Target, a DUF433 domain-containing protein from Verrucomicrobiota: MPTVVQSCRIEADHAALLSRQAKRRHLEVSTLSSLYLKEKAVEEEFPGIGFRDSAGGREACLQGHRVAVWEVVDVHQEVKTIAKTADYFRWPPALVRCALAYAKAYPKEIEQQREAEAGA

Starting binder, a nanobody: QWQLVESGGGLVQAGGSLRLSCTASGFDFRLNVMGWYRQTAGNEREWVAFINLRSRTKYADSVKGRFTISRDNAKNTVYLQMNSLKPEDTAVYYCATHKPGFPDEISWGQGTPVTVSS

Co-folded model of the target and the binder:
Amino acid sequence: MPTVVQSCRIEADHAALLSRQAKRRHLEVSTLSSLYLKEKAVEEEFPGIGFRDSAGGREACLQGHRVAVWEVVDVHQEVKTIAKTADYFRWPPALVRCALAYAKAYPKEIEQQREAEAGA
Amino acid sequence: QWQLVESGGGLVQAGGSLRLSCTASGFDFRLNVMGWYRQTAGNEREWVAFINLRSRTKYADSVKGRFTISRDNAKNTVYLQMNSLKPEDTAVYYCATHKPGFPDEISWGQGTPVTVSS
Repeated sequence: MPTVVQSCRIEADHAALLSRQAKRRHLEVSTLSSLYLKEKAVEEEFPGIGFRDSAGGREACLQGHRVAVWEVVDVHQEVKTIAKTADYFRWPPALVRCALAYAKAYPKEIEQQREAEAGA
Repeated sequence: QWQLVESGGGLVQAGGSLRLSCTASGFDFRLNVMGWYRQTAGNEREWVAFINLRSRTKYADSVKGRFTISRDNAKNTVYLQMNSLKPEDTAVYYCATHKPGFPDEISWGQGTPVTVSS
């Protein structure tokens, strides 16, 4: 994906906060800032989607369920329908639709995670 | 009732090979992550290998390159091919399974002992 530059002014105390968080996580400030902007924008567009750290990196998940979006995709591809997927997880179908909507919007991200998360 | 039954353990000389099998019943084998763990006396069980519903595999560093996990969904069976065996591979080997997304909810077989002599 091509990248663009977005610029903004932030208050000095917020810049200091970002710097401390970046140092703690061993990231450049620009890297952490890009991560925060992406995750907040995604969470606003896809209510019920959150993000977590995993062995394969930062991954999308269903907030409150500890189940990654790519795991929902794996099950859905095997059982074929939203109803059967919801039955598998013991979820309302709306939660399955949320995960699948995210995967449709970010298919390369999800496929990469499915390839990286073998056996876990 | 979930059941996992291991077989194929035994005595083998160092450098040799052994193939373990685990037959599953009572759950939808196709969907579960299947795996192998091993345990020596006085120690916690050690993870060895996983295979997921898409047949993607992951291995512990101590066995990578020597052990191969595979599955046959038609037979509800998972296998562990163990090559280039070492005395330190001596353990009771357990078949294990969990649902995708629920890695802490593990179901276990009864185990099959493997002894590797020097």

The site is largely helical. It offers the target's acidic Glu71, Asp74 and Glu78, nonpolar surface at Val75, Val79, Tyr88 and Phe89, and the end of the chain from Arg114 onward. Numbering is sequential along each chain, with no antibody scheme. All structures and binding effects here are computed predictions, and none has been measured. Substitutions are always in the binder, and each mutant is compared with the parent sequence, meaning the best design so far.

Problem: In CDR2, Phe50 rests on target Gly119, and Leu53 lies against target Asp74 and Glu78. Is the effect of F50V+L53G on affinity positive, negative, or null?

Solution: Negative, by prediction, and the mutant cannot be placed reliably on the target. Both substitutions remove nonpolar surface, and glycine may also loosen the loop, so either could be responsible.

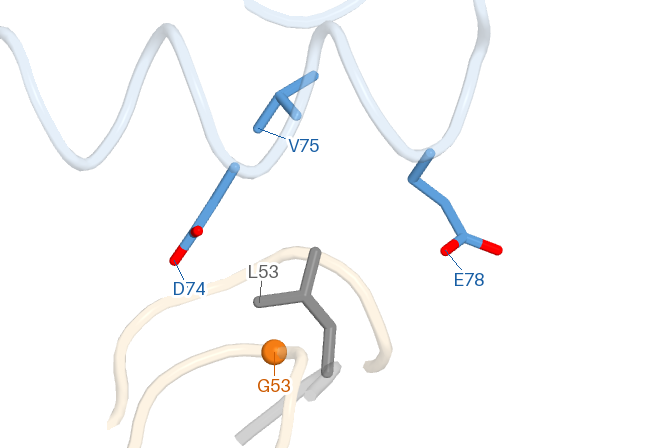
L53G beside target Asp74, Val75 and Glu78, with the old side chain gray, the new residue orange and the target blue. Throughout, dashed lines are the polar contacts of just the one model drawn; the description keeps to bonds found in a majority of the models.

Problem: In CDR3, the backbone of Gly101 hydrogen-bonds to target Glu71, while Phe102 meets target Phe89. Does G101K+F102L reduce binding to the target?

Solution: Yes, predicted binding falls, with no trustworthy arrangement of the pair. Glycine may allow a backbone shape that lysine resists, and leucine gives up an aromatic pairing.

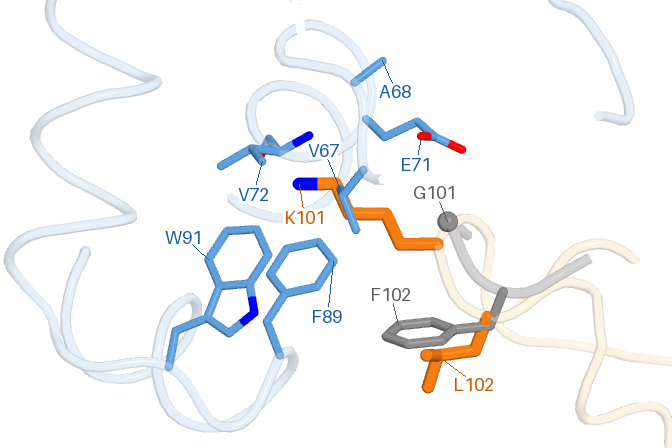
G101K+F102L overlaid on the parent pose, near target Glu71 and Phe89.

Problem: Leu31 of CDR1 nestles among target Glu78, Val79 and Tyr88, and binder Gly101 bonds to target Glu71. Does L31W+G101Y make the binder–target association less stable?

Solution: Yes, the modelled association becomes less stable, and its geometry is uncertain. The large rings may crowd places that suit smaller residues.

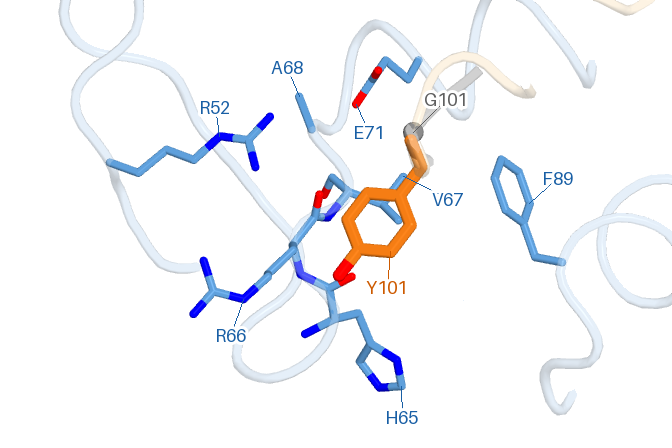
G101Y overlaid on the parent pose, near target Val67, Glu71 and Phe89.

Problem: Val33 of CDR1 touches target Gly119, and binder Leu53 touches target Asp74 and Glu78. Is the effect of V33M+L53Y on affinity positive, negative, or null?

Solution: The computed effect is negative. No dependable structure shows why, though both replacements need more room and could hold the surfaces apart.

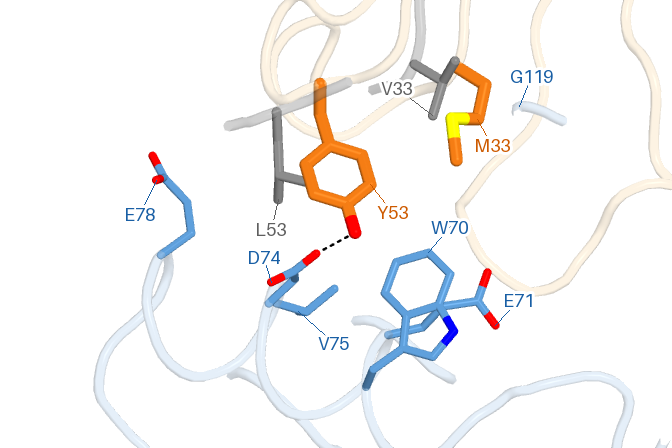
V33M+L53Y with target Asp74, Glu78 and Gly119.

Problem: Binder Phe50 covers target Gly119, while Lys58 of CDR2 only grazes target Ala118. Does F50Q+K58M reduce binding to the target?

Solution: No, predicted binding holds, and the parent sequence stays. Binder Gln50 finds no lasting partner, but Met58 settles on target Ala118. Hydrogen bonds also appear from binder Asn32 to target Tyr88 and from binder Arg56 to the backbone of target Arg114. These gains may offset the missing ring.

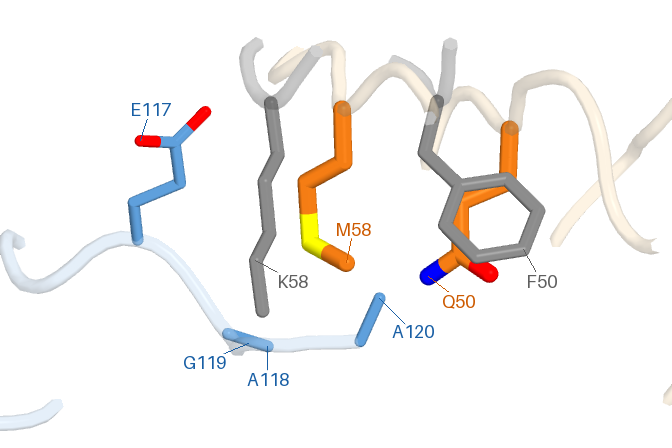
F50Q+K58M with target Glu117, Ala118 and Gly119.

Problem: Binder Val33 sits on target Gly119, and Asn52 of CDR2 skims target Asp74 and Glu117 through Gly119. Does V33E+N52G make the association less stable?

Solution: Yes, it is predicted to be less stable, and no clear binding mode emerges. Glutamate may be unwelcome near an already acidic surface, while glycine could make CDR2 too flexible.

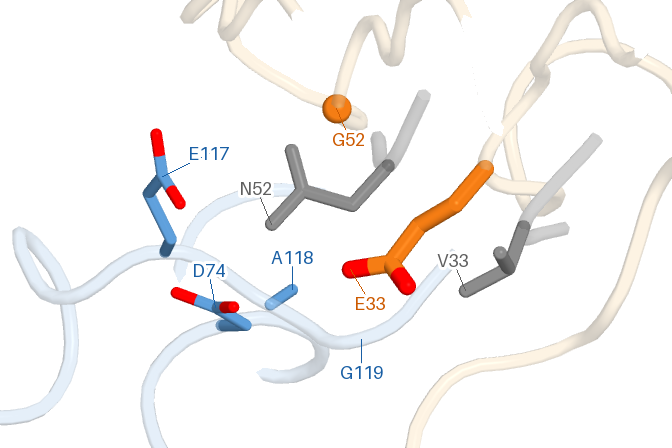
V33E+N52G with target Asp74, Glu117 and Gly119.

Problem: Binder Leu53 leans on target Asp74 and Glu78, and Lys99 of CDR3 lies along target Tyr88. Is the effect of L53M+K99R on affinity positive, negative, or null?

Solution: Essentially null in the prediction, so neither substitution is kept. Binder Met53 retains leucine's partners and adds target Val75. Binder Arg99 still lies on target Tyr88 and now hydrogen-bonds to its backbone. Each replacement preserves the old chemical character, which may be why the added contacts make little difference.

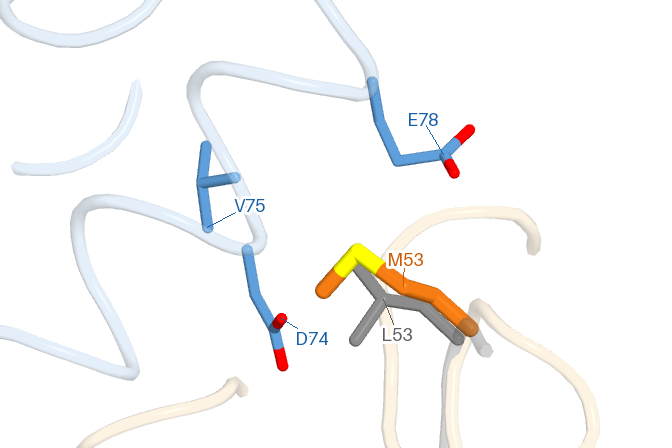
L53M with target Asp74, Val75 and Glu78.

Problem: Arg54 of CDR2 touches target Asp74 and forms a salt bridge with target Glu115. It also bonds to the backbone of target Arg114, lying close to that residue's positive charge. Binder Asn52 makes only glancing contacts. Does N52F+R54Q reduce binding to the target?

Solution: No, it increases predicted binding, and this mutant becomes the parent sequence. Binder Gln54 lies against target Gln77 and hydrogen-bonds to target Glu78, while binder Phe52 just brushes target Trp70. Binder Arg56 gains a salt bridge to target Asp74. A neutral residue at 54 may ease repulsion, although Arg56 now approaches target Arg114 itself, and this comparison cannot separate the two substitutions.

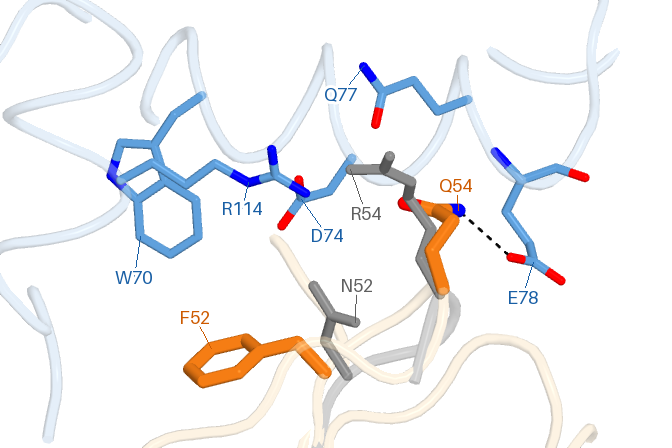
N52F+R54Q with the two binders superimposed, near target Trp70, Gln77, Glu78 and Arg114.

Problem: Binder Leu53 now rests on target Val75 and Glu78, and binder Gln54 engages target Gln77 and Glu78. Does L53Y+Q54H make the association less stable?

Solution: Yes, much less stable by computation, with no credible placement. Tyrosine at 53 again accompanies a loss, suggesting that a rigid ring fits poorly against this helix. Histidine may also miss glutamine's hydrogen bond.

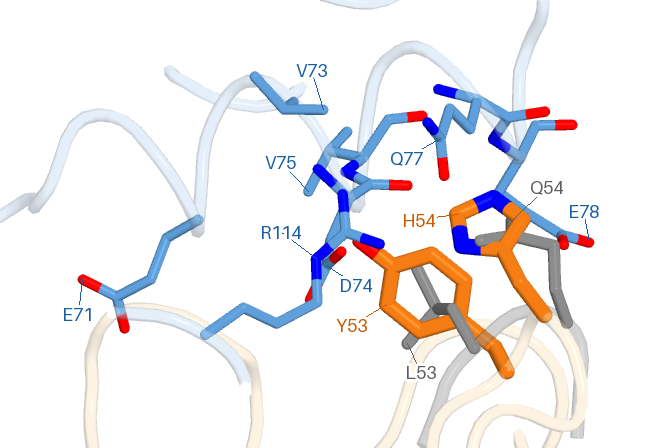
L53Y+Q54H with target Val75, Gln77 and Glu78.

Problem: Binder Gln54 hydrogen-bonds to target Glu78, whereas Tyr59 of CDR2 has no regular partner on the target. Is the effect of Q54T+Y59N on affinity positive, negative, or null?

Solution: Negative, as modelled. Binder Thr54 still touches target Gln77 but loses the bond to Glu78, perhaps because it is shorter. Binder Arg56 trades target Asp74 for Glu111, and a backbone hydrogen bond to target Tyr88 passes from binder Pro100 to Leu31. An indirect effect of Y59N remains possible.

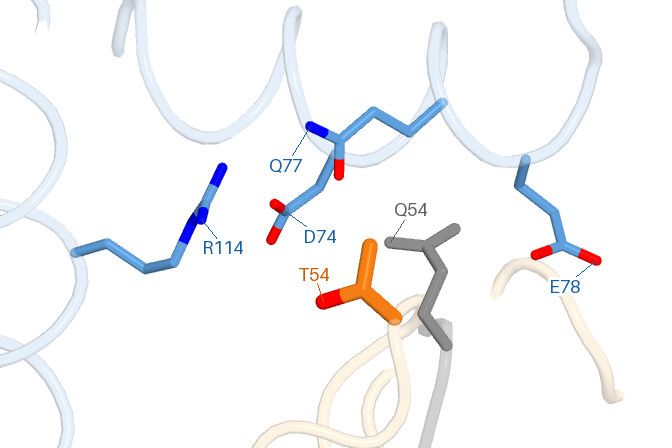
Q54T with target Asp74, Gln77 and Glu78.

Problem: Arg56 of CDR2 pairs with target Asp74 beside target Arg114, and binder Gly101 bonds to target Glu71. Does R56E+G101N reduce binding to the target?

Solution: Yes, predicted binding drops sharply, leaving the contacts unresolved. The charge reversal probably turns attraction to target Asp74 into repulsion, and asparagine may strain CDR3.

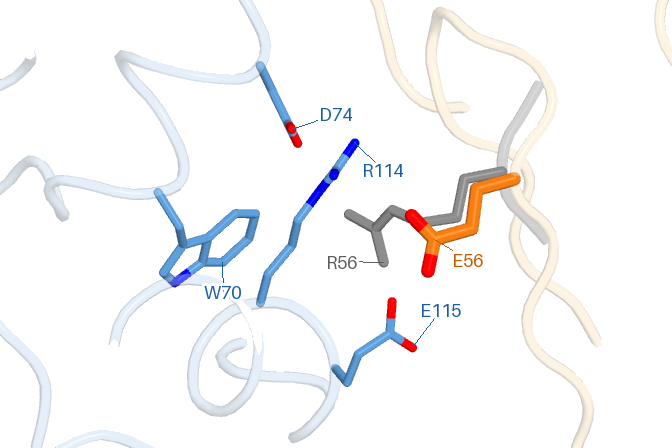
R56E overlaid on the parent pose, near target Asp74 and Arg114.

Problem: In this parent sequence Phe50 has no persistent target contact, while Gly101 keeps its bond to target Glu71. Does F50I+G101Y make the association less stable?

Solution: Yes, computed stability falls a long way, and the binder has no well-defined position. Since an earlier mutant tolerates losing Phe50, suspicion falls mainly on the bulky replacement for glycine.

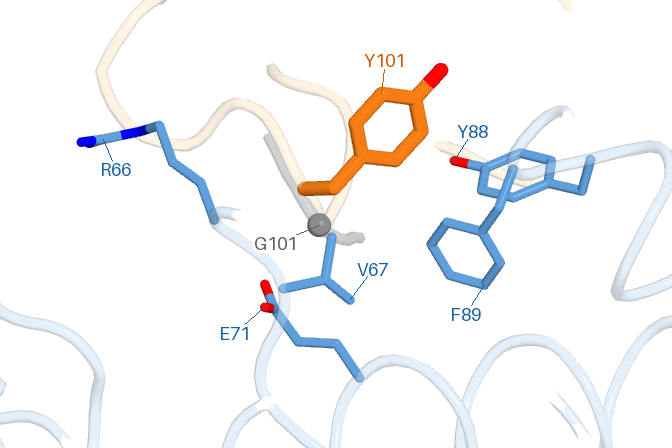
G101Y with target Val67, Glu71, Tyr88 and Phe89.

Problem: Take the same binder residues, the unengaged Phe50 and the Gly101 bonded to target Glu71. Is the effect of F50M+G101K on affinity positive, negative, or null?

Solution: Strongly negative in the prediction, again without a reliable complex. Lysine might seem a natural partner for target Glu71, but the existing bond uses the binder's backbone, and a side chain may obstruct that close approach.

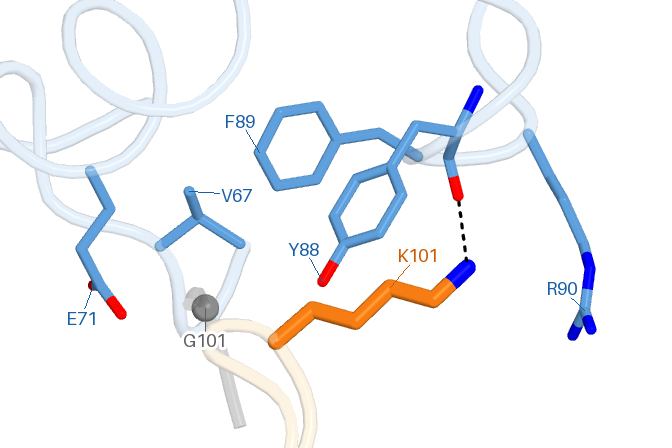
G101K with target Glu71, Tyr88 and Phe89.

Problem: Binder Leu53 covers target Val75 and Glu78, and binder Tyr59 makes no sustained contact. Does L53K+Y59K reduce binding to the target?

Solution: Yes, it greatly reduces expected binding, and the docking is uncertain. Despite the nearby acids, position 53 seems to need nonpolar contact, and burying a charge against valine is costly.

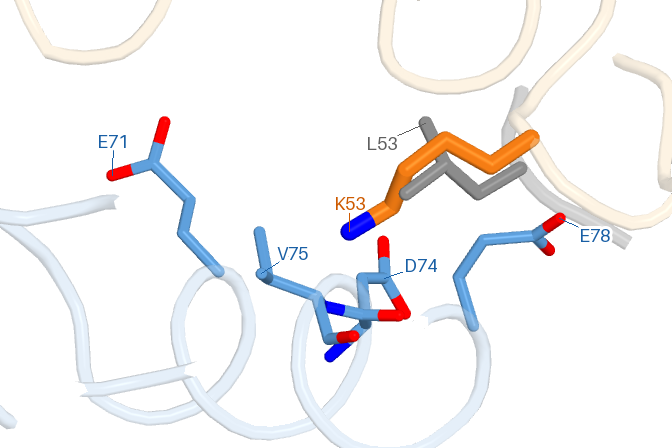
L53K overlaid on the parent pose, near target Asp74, Val75 and Glu78.

Problem: In CDR3, Lys99 now scarcely reaches target Tyr88, and Pro103 lightly touches target Glu71. Does K99F+P103R make the association less stable?

Solution: No, the predicted association becomes more stable, and both substitutions enter the parent sequence. Binder Phe99 presses against target Tyr88. Binder Arg103 forms salt bridges with target Glu59, Glu71 and Glu117, which plausibly outweigh its nearness to target Arg52. Aromatic packing, charge pairing or both could supply the gain.

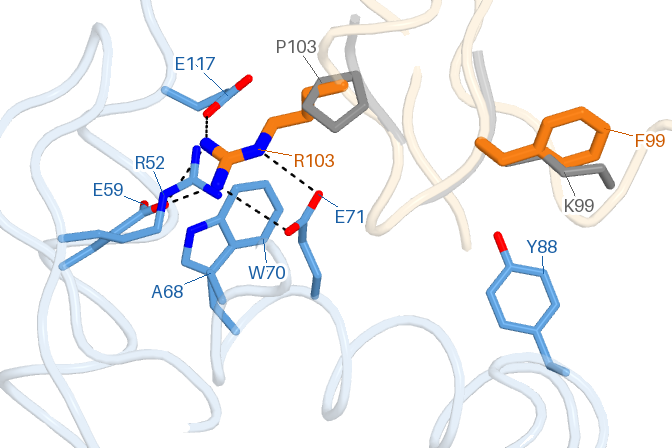
K99F+P103R with target Arg52, Glu59, Glu71, Tyr88 and Glu117.

Problem: Binder Gly101 and Arg103 both engage target Glu71, and the arginine also reaches target Glu59 and Glu117. Is the effect of G101F+R103K on affinity positive, negative, or null?

Solution: Negative by a wide computed margin, with no convincing structure. Lysine keeps the charge but lacks arginine's broad hydrogen-bonding group. The loss also matches every other mutant that replaces Gly101.

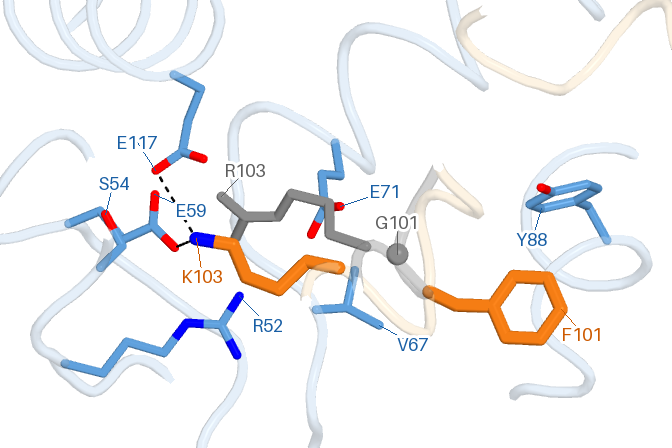
G101F+R103K with target Glu59, Glu71, Tyr88 and Glu117.

Problem: Binder Phe52 now lies against target Trp70 and Glu117, and Asp104 of CDR3 forms a salt bridge with target Arg66. Does F52N+D104E reduce binding to the target?

Solution: No, predicted binding increases, and both substitutions are carried forward. Binder Asn52, the starting residue restored, hydrogen-bonds to target Glu117, and binder Glu104 keeps the bridge to target Arg66. Binder Phe50 gains contact with target Glu117, and binder Gln54 shifts its hydrogen bond from target Glu78 to Gln77. Meanwhile, binder Arg30 loses its bridge to target Glu78, and binder Trp47 leaves target Ala118. A polar partner at 52 or longer reach at 104 may account for the net gain.

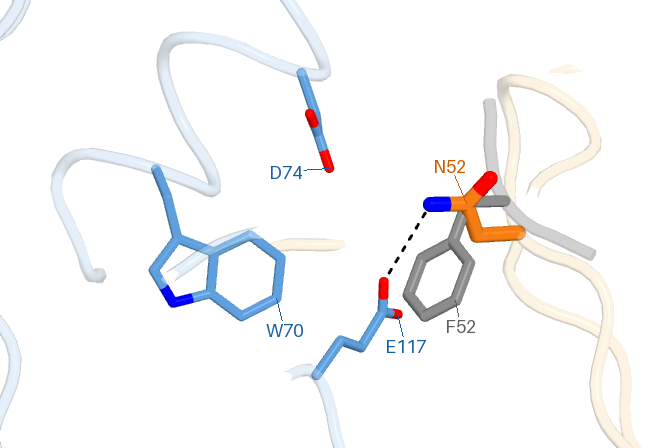
F52N with target Trp70, Asp74 and Glu117.

Problem: Binder Leu53 spans target Asp74, Val75 and Glu78, while binder Arg103 pairs with target Glu59 and Glu71. Does L53Q+R103E make the association less stable?

Solution: Yes, it is predicted to be far less stable, with no settled orientation, so the parent sequence stands. Glutamate at 103 would face acids that likely repel it, and glutamine makes the packing residue at 53 polar.

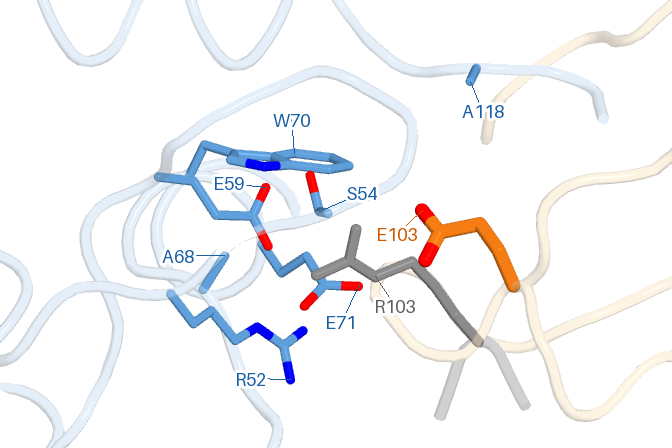
R103E overlaid on the parent pose, near target Arg52, Glu59 and Glu71.

The best design overall differs from the start by R54Q+K99F+P103R+D104E. It is predicted to bind far better, and its interface is modelled with confidence.

Final sequence: QWQLVESGGGLVQAGGSLRLSCTASGFDFRLNVMGWYRQTAGNEREWVAFINLQSRTKYADSVKGRFTISRDNAKNTVYLQMNSLKPEDTAVYYCATHFPGFREEISWGQGTPVTVSS

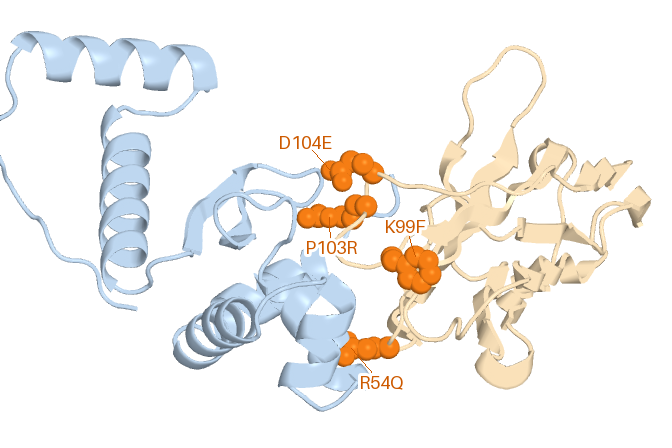
The whole final complex, with the target pale blue, the binder pale orange and the side chains that differ from the start as orange spheres.

What does this target want from a binder? In CDR3, the predictions favor aromatic Phe99 and Phe102 against the patch formed by target Tyr88 and Phe89, Pro100 on target Val75, and Gly101 offering its backbone to target Glu71. Charges are best matched locally, with arginine at binder position 103 for target Glu59 and Glu71, and an acid at 104 for target Arg66.

Along the target helix bearing Val75 and Glu78, they favor aliphatic side chains, with leucine at binder position 31 and leucine or methionine at 53. Neutral amides supply hydrogen bonds, binder Asn52 to target Glu117 and binder Gln54 to target Gln77 and Arg114. The binder's Phe50 and Lys58, with framework Tyr37 and Trp47, hold the end of the target chain.

The predictions disfavor replacing binder Gly101, putting glycine, tyrosine or a polar or charged residue at 53, and placing acids at 33, 56 or 103. Because every mutant carries paired substitutions, each of these preferences remains an inference.